Biochemist: One helical lysine on our target, a CDC48 N-terminal subdomain domain-containing protein, sits among the residues of an antibody's CDR-H3 loop.

The target sequence: MAKKPYKELLGNRIYVNVPKKDESKIIVDENTKEALQREMLKKMSKLKVYDVGDIVKNVKVGDTVLVDPGKLKDAMVIPLSDDKDVLLVSPFDILHVW

The starting Fv: VH: EVQLQQSGPELVKPGASVKMSCKASGYSITSGDMHWVKQKPGQGLEWIGFINPHRGKAKYNEKFKGKATLTSDKSSSTAYMELSSLTSKDSAVYYCARMNVLGEGLDYWGQGTTLTVSS VL: DVLMTQTPLSLPVSLGDQASISCRSSQSLLDSDGDTNLEWYLQKPGQSPKLLIYKASNRYSGVPDRFSGSGSGTDFTLKISRVEAEDLGVYYCFQTLQEPYTFGGGTKLEIK

Here is the predicted structure of the unmutated complex.
């Protein structure tokens, strides 16, 4: 069980993981390109919940959610540690749990 | 109602420095990176660098290292660019533009700050 | 540095024509996530640039469907199916695969 770098997320708030990108690789194989594009589309539509605030009821840690893309693009980035960022979203902007 | 409001035009002498600002409203400045772009009159666009406001880290086009310094202030929702040791080659319009967290490109642009360096 | 070469430099059109603008990069813009790091911008006279297309082929929100982007690797095309007066201006391609990020030289879309 990974320790959070903070005690407790408060209020009507949700942290979701930022979709990961592989660093600095250039792909020249068209078959590999198609597979990577499909994987990236899945990542953008399925965001894992890192933590939920103390009053959040219908979403829990570990859920995979769809966030309204129009709200997600403007989500605040919260640095939790030197190598970990999360996105702050409102439960109201979650369209569904997968 | 999202707006990047840049500071007004600057007329300065060679050798001086200038610090221009880019104030974000209608969204959190910590949502994505703030990029800066140069455009000389009647010419194309040139990328200067960006700052990551939530970590305070900047990256620069090597051409602008030592010329440009990028900073931000989360509490005022403002990004800054300082240009030093100005010459006539620095006369241009400078834009700030936000790269969103989804990687969809530079989707919010300021109106530009015109810098004129004349002797 | 990644060199971005746009053609033509100037593209005169009549309203209602199809327009086609080319951008070529000196190396592939495909990254390891499968994204092609190529964007298209329009700068109308006296205005800031506006994002049209990201990741080579995706229209940004609010961009009319007469704009379409295509291409892969090093060769990219922006098409406007029916040019309108509001489409006039300078079009730039932009790569974000490798720092320094670089713009193409621009293509001016103009009447006749």
């Amino acid at each position: 069980m990974a320790k959070k770098p903070y005690k407790e997320l408060l209020g009507n708030r949700i942290y979701v993981n930022v979709p990961k990108k592989d660093e600095s690789k250039i792909i020249v194989d068209e078959n590999t390109k198609e597979a990577l594009q499909r994987e990236m589309l899945k990542k953008m539509s399925k965001l894992k919940v890192y933590d939920v605030g103390d009053i959040v009821k219908n979403v829990k840690v570990g859920d995979t959610v769809l966030v309204d893309p129009g709200k997600l693009k403007d989500a605040m980035v919260i640095p939790l540690s030197d190598d970990k960022d999360v996105l702050l979203v409102s439960p109201f902007d979650i369209l569904h749990v997968w | 109602e999202v707006q990047l409001q840049q500071s007004g035009p600057e007329l300065v002498k060679p050798g001086a420095s200038v610090k221009m600002s880019c104030k974000a409203s209608g969204y959190s400045i910590t949502s994505g990176d703030m990029h800066w772009v140069k455009q000389k009159p009647g010419q194309g666009l040139e990328w200067i660098g960006f700052i990551n406001p939530h970590r305070g880290k900047a990256k620069y086009n090597e051409k602008f290292k030592g010329k440009a310094t990028l900073t931000s202030d989360k509490s005022s929702s403002t990004a800054y660019m300082e240009l030093s040791s100005l010459t006539s080659k620095d006369s241009a319009v400078y834009y700030c533009a936000r790269m969103n967290v989804l990687g969809e490109g530079l989707d919010y642009w300021g109106q530009g700050t015109t810098l004129t360096v004349s002797s | 540095d990644v060199l971005m070469t746009q053609t033509p430099l100037s593209l005169p059109v009549s309203l209602g024509d199809q327009a086609s603008i080319s951008c070529r990069s000196s190396q592939s813009l495909l990254d390891s996530d499968g994204d092609t790091n190529l964007e298209w911008y329009l700068q109308k006279p006296g205005q800031s640039p506006k994002l049209l297309i990201y990741k080579a082929s995706n229209r940004y929100s609010g961009v009319p469907d007469r704009f379409s982007g295509s291409g892969s690797g090093t060769d990219f095309t922006l098409k406007i199916s029916r040019v309108e007066a509001e489409d006039l201006g300078v079009y730039y391609c932009f790569q974000t695969l490798q720092e320094p990020y670089t713009f193409g030289g621009g293509t001016k879309l103009e009447i006749k």

How do they meet?

Structural biologist: That lysine is K73. The heavy chain covers it and parts of the stretch through D85, while CDR-L1 reaches K21, K25, K33 and M40. All structures and binding outcomes here are computed predictions, not measurements. Antibody residues carry H: or L:, target residues have no prefix, and numbering is sequential along each chain.

Biochemist: Each round challenges the incumbent, the best design so far. What does H:Y27H do?

Structural biologist: Predicted affinity is about unchanged, so the start remains the incumbent. Either ring at this CDR-H1 position rests against D74. The pose shifts, with H:S31 losing its hydrogen bonds to the target backbone and H:R98 gaining one at K73.

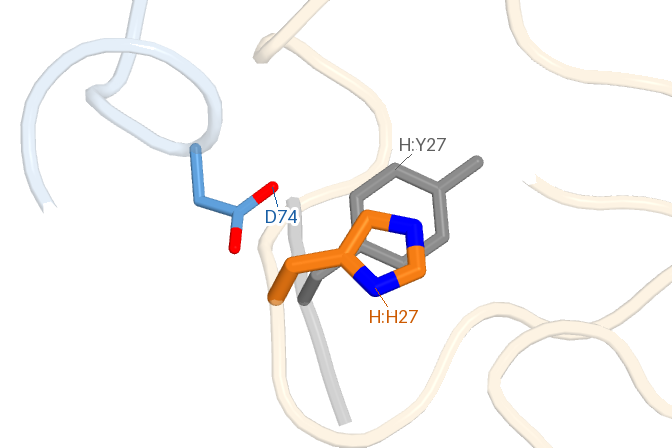
H:Y27H beside D74, with the old side chain gray, the new one orange and target residues blue. Throughout, dashed lines are the polar contacts of just the one model drawn; some don't hold up in repeat predictions, and the text doesn't count them.

Biochemist: And H:D107E, in CDR-H3?

Structural biologist: It is predicted to bind worse. Aspartate forms a salt bridge with K73. Glutamate keeps the charge, so its extra length may be the problem, though the variant cannot be placed reliably.

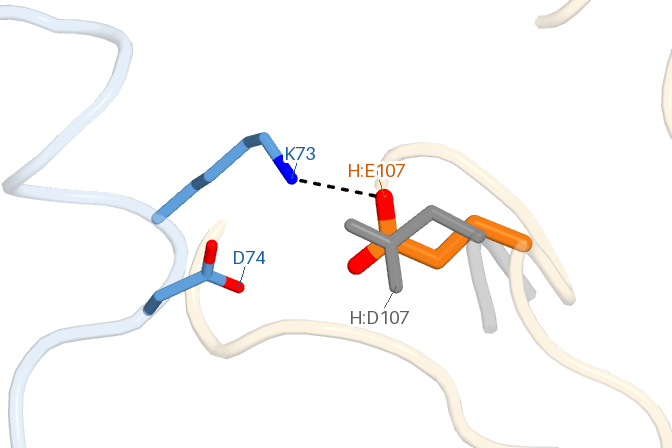
H:D107E with K73 and D74.

Biochemist: What about L:S32Q, in CDR-L1?

Structural biologist: The predicted effect is neutral, and serine stays. Contact with K25 gives way to packing and a backbone hydrogen bond with I26, while L:D35 loses its salt bridge to K21. These changes may cancel.

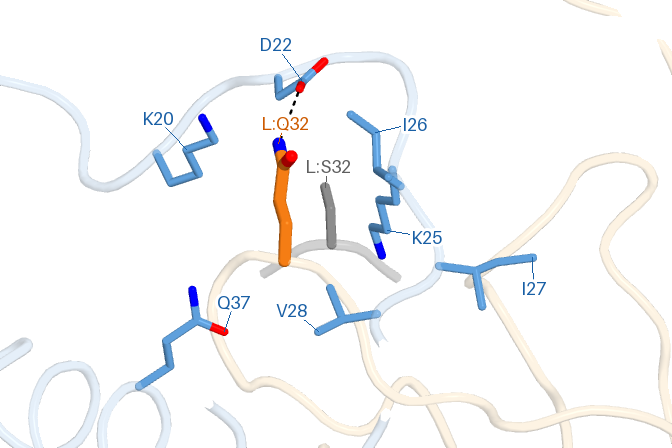
L:S32Q among target residues including K25, I26 and I27.

Biochemist: How does L:Y60F fare?

Structural biologist: It comes out behind in the prediction. This CDR-L2 tyrosine only grazes K73. Its hydroxyl may suit the lysine's charged tip, but the phenylalanine variant's pose is too uncertain to tell.

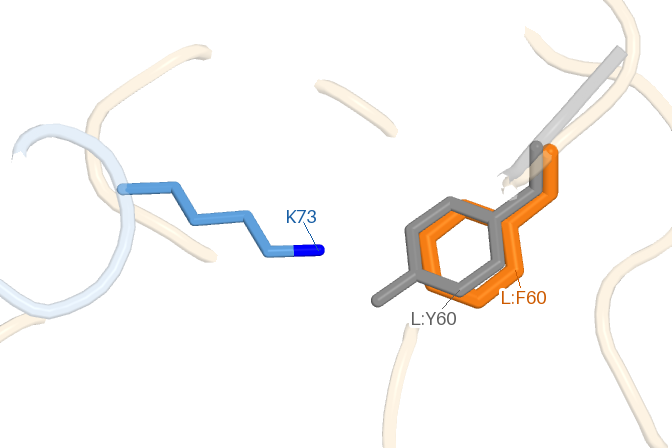
L:Y60F near K73.

Biochemist: What happens with H:S31T?

Structural biologist: Predicted affinity falls. The CDR-H1 serine lies against D74 and hydrogen-bonds to the backbone of K73, D74 and A75. Threonine yields no dependable pose; its added methyl may crowd that backbone.

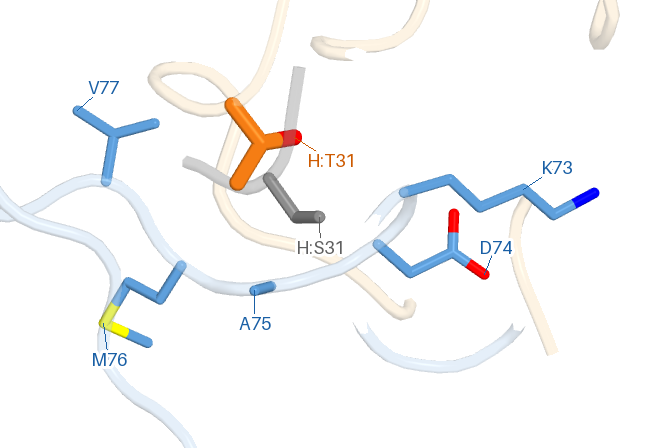
H:S31T beside the stretch from K73 to V77.

Biochemist: And H:S31A + H:H54Y + L:S28L?

Structural biologist: That is predicted to bind better and becomes the incumbent. H:A31 still touches D74 without serine's hydrogen bonds, suggesting that small size matters more there. In CDR-H2, H:Y54 stays against V77 but loses histidine's hydrogen bond to D85. In CDR-L1, L:L28 makes hydrophobic contact with I27, which serine hardly reached, and L:S32 gains a hydrogen bond to D22. This round cannot apportion the credit.

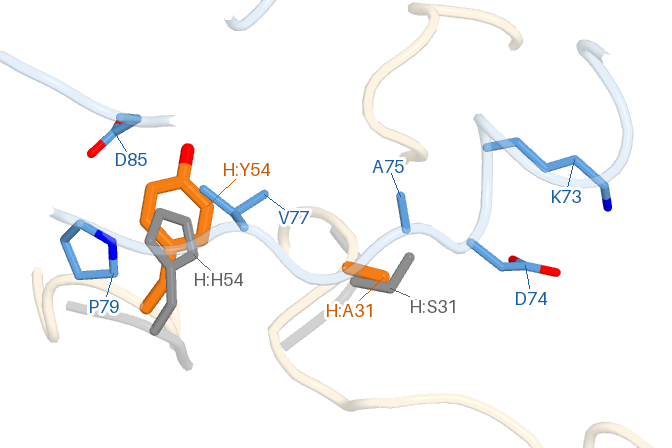
H:S31A + H:H54Y with target residues including D74, V77 and D85.

Biochemist: What about H:N100F + H:Y108M + L:D31G?

Structural biologist: It is expected to be a far weaker binder. In CDR-H3, H:N100 lies against K73, and H:Y108 hydrogen-bonds to K73 and D74. In CDR-L1, L:D31 brushes I26, V28 and L36. Removing polar groups beside charged residues could be costly, but with combined edits and an unresolved pose, no single edit takes the blame.

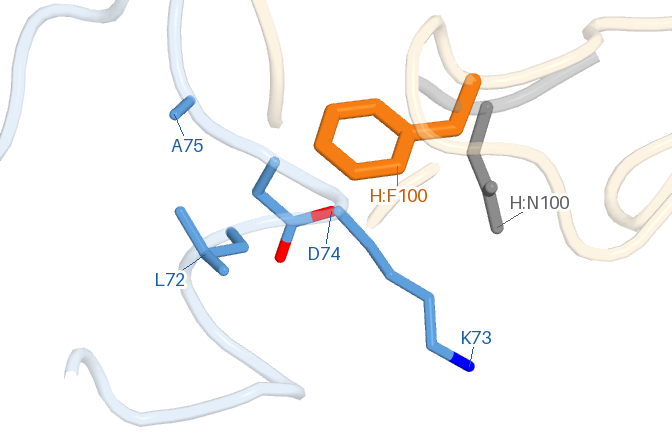
H:N100F with L72, K73, D74 and A75.

Biochemist: How does H:D33T compare?

Structural biologist: Predicted affinity rises, and the edit is kept. Neither residue at this CDR-H1 position steadily contacts the target. Elsewhere, L:L30 now meets E30 and L:D33 meets M40, but the contacts offer no direct explanation.

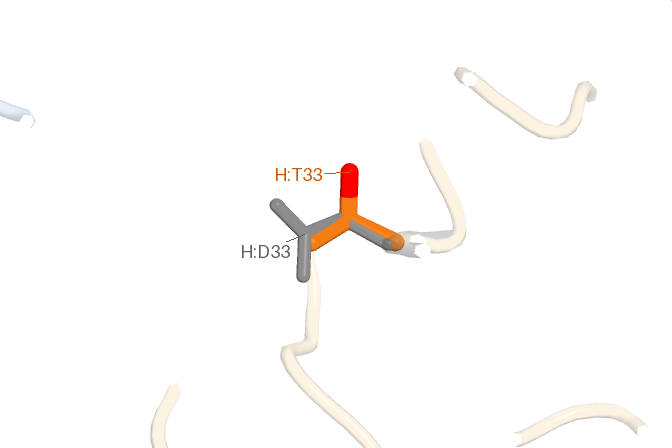
H:D33T, with no target residue close enough to draw.

Biochemist: And H:R55L, in CDR-H2?

Structural biologist: The predicted effect is strongly negative. Arginine forms a salt bridge with D85, hydrogen-bonds to the backbone of S81 and K84, and lies along P79 and D82. Leucine cannot supply those polar interactions, which probably explains why no clear pose emerges.

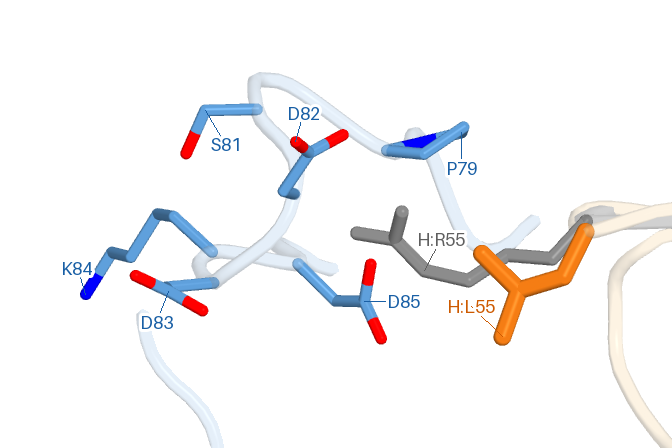
H:R55L laid onto the earlier design's pose, with P79 and S81 through D85.

Biochemist: What does H:D107T do?

Structural biologist: It is predicted to bind far worse. Threonine cannot form the salt bridge to K73, and its placement is uncertain. Taken with glutamate's result, this suggests that both charge and length matter.

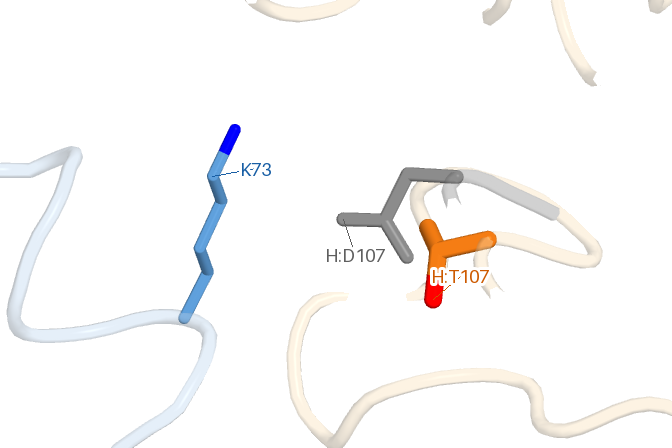
H:D107T beside K73.

Biochemist: And H:G32S + L:L30I + L:G34Y?

Structural biologist: That comes out far behind in the prediction. In CDR-L1, L:L30 pairs its backbone with V28 and contacts V28, E30 and K33, while L:G34 skims L36 and Q37. In CDR-H1, H:G32 just reaches V77. Added bulk or altered branching might distort these loops, but there is no trustworthy pose, and the causes cannot be separated.

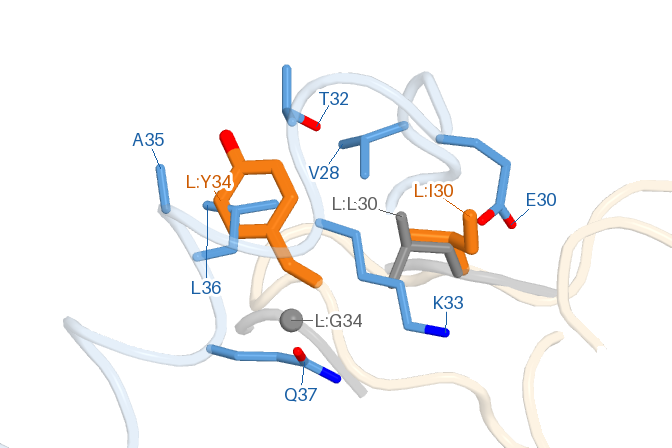
L:L30I + L:G34Y laid onto the earlier design's pose, near V28, E30, K33, L36 and Q37.

Biochemist: What about L:D35Q?

Structural biologist: It is expected to be a weaker binder. In the incumbent, this CDR-L1 aspartate has no stable partner, and glutamine only brushes Q37 and M40. The loop gains contacts with D22 and S24, but the hydrogen bonds from L:L30 to V28 and H:Y108 to K73 disappear, perhaps a poor exchange.

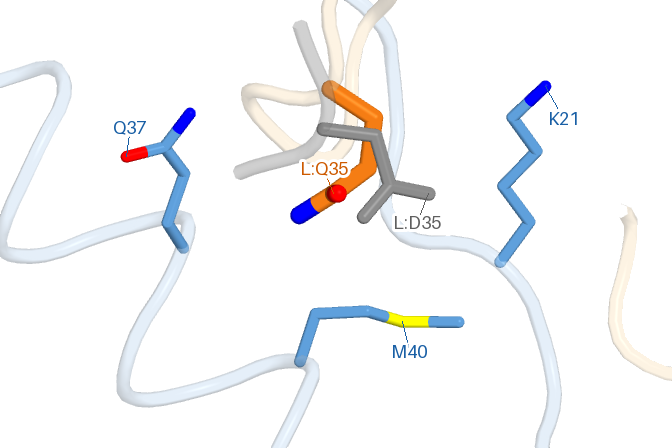
L:D35Q with K21, Q37 and M40.

Biochemist: How does H:L102N fare?

Structural biologist: Predicted affinity falls sharply. This CDR-H3 leucine nestles against M44, L72 and K73. Asparagine gives no reliable pose, and its polar amide presumably suits that largely hydrophobic patch poorly.

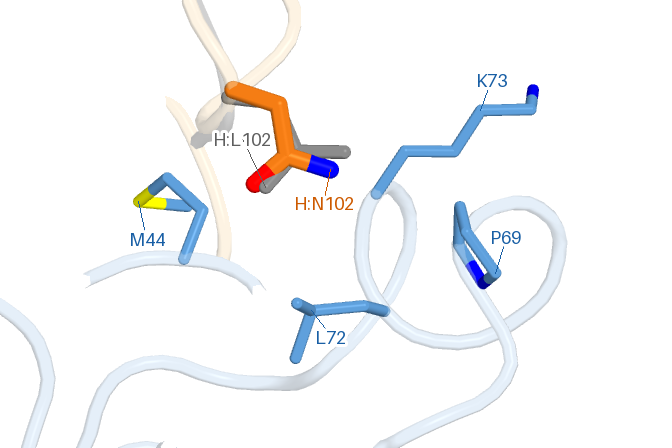
H:L102N laid onto the earlier design's pose, with M44, P69, L72 and K73.

Biochemist: And the reversion L:L28S?

Structural biologist: The predicted effect is negative, so leucine stays. Serine still contacts I27, and L:G34 gains a hydrogen bond to Q37. However, L:L30 loses its V28 backbone bond and E30 contact, and L:N37 loses its bond to K25. This isolates a contribution from leucine, which may help seat CDR-L1.

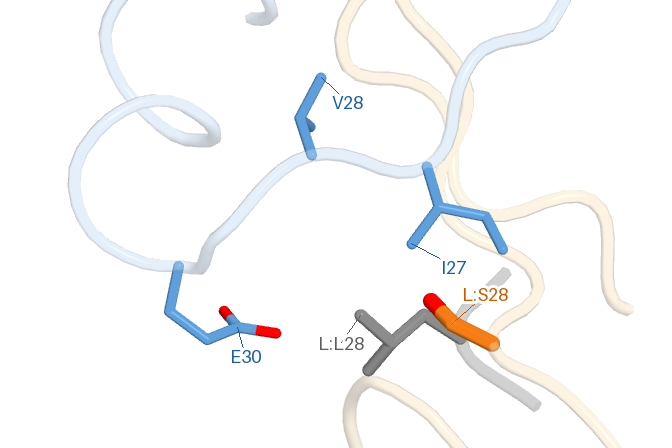
L:L28S with I27, V28 and E30.

Biochemist: What happens with H:G32L?

Structural biologist: It is predicted to bind much worse. Glycine scarcely touches V77, and the leucine variant cannot be positioned with confidence. CDR-H1 may need glycine's size or flexibility, which would also fit the round containing H:G32S.

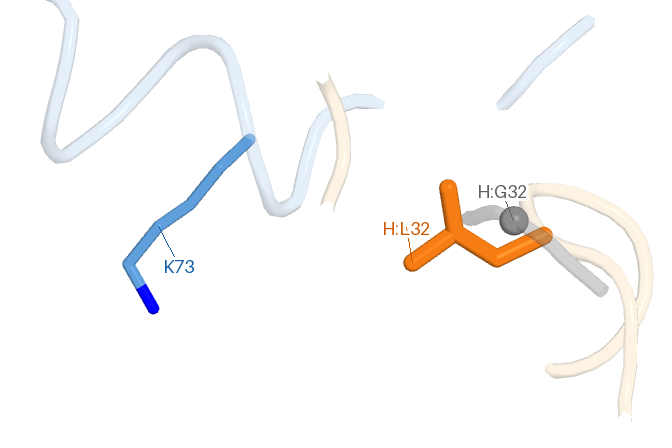
H:G32L laid onto the earlier design's pose, with K73.

Biochemist: And H:F50S, in CDR-H2?

Structural biologist: It comes out ahead in the prediction and is kept. Phenylalanine grazes E23, while serine has no lasting target contact. Nearby H:N52 gains a hydrogen bond to D22, so removing the ring may let this acidic stretch approach.

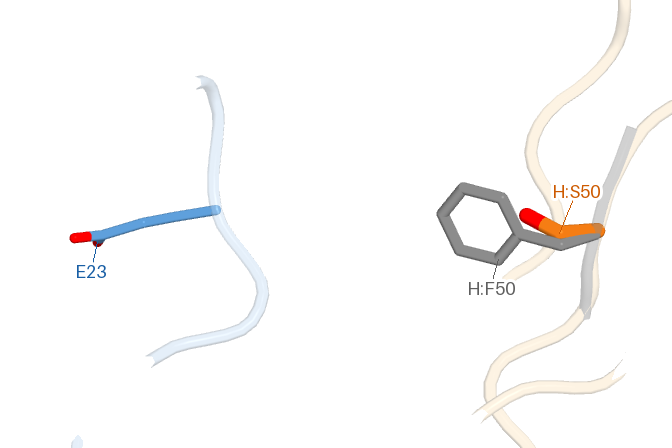
H:F50S near E23.

Biochemist: Which design is best overall?

Structural biologist: The one carrying H:S31A + H:D33T + H:F50S + H:H54Y + L:S28L. It is predicted to bind far better than the start, with a confidently modelled interface.

Its sequence: VH: EVQLQQSGPELVKPGASVKMSCKASGYSITAGTMHWVKQKPGQGLEWIGSINPYRGKAKYNEKFKGKATLTSDKSSSTAYMELSSLTSKDSAVYYCARMNVLGEGLDYWGQGTTLTVSS VL: DVLMTQTPLSLPVSLGDQASISCRSSQLLLDSDGDTNLEWYLQKPGQSPKLLIYKASNRYSGVPDRFSGSGSGTDFTLKISRVEAEDLGVYYCFQTLQEPYTFGGGTKLEIK

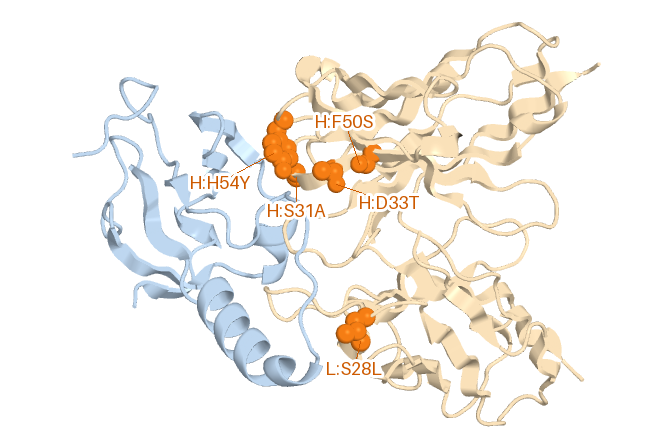
The final complex, with the target pale blue, the binder pale orange and side chains that differ from the start as orange spheres.

Biochemist: So what does this target want from a binder?

Structural biologist: The predictions favor arginine at H:55 for D85 and the nearby backbone, leucine at H:102 for M44 and L72, and leucine at L:28 for I27. Backbone pairing joins H:T30 to V77 and L:L30 to V28. Around K73, they favor keeping the polar L:Y60 and H:D107, although the latter's salt bridge is not evident in the final model. L:D35 is also worth keeping, and ends up with L:D31 and L:D33 in an acidic cluster around K20.

They also favor small residues at H:31 and H:50, glycine at H:32 and threonine at H:33. Avoid adding bulk at H:31 or H:32, making H:102 polar, lengthening H:D107, or removing the charge from H:R55 or H:D107.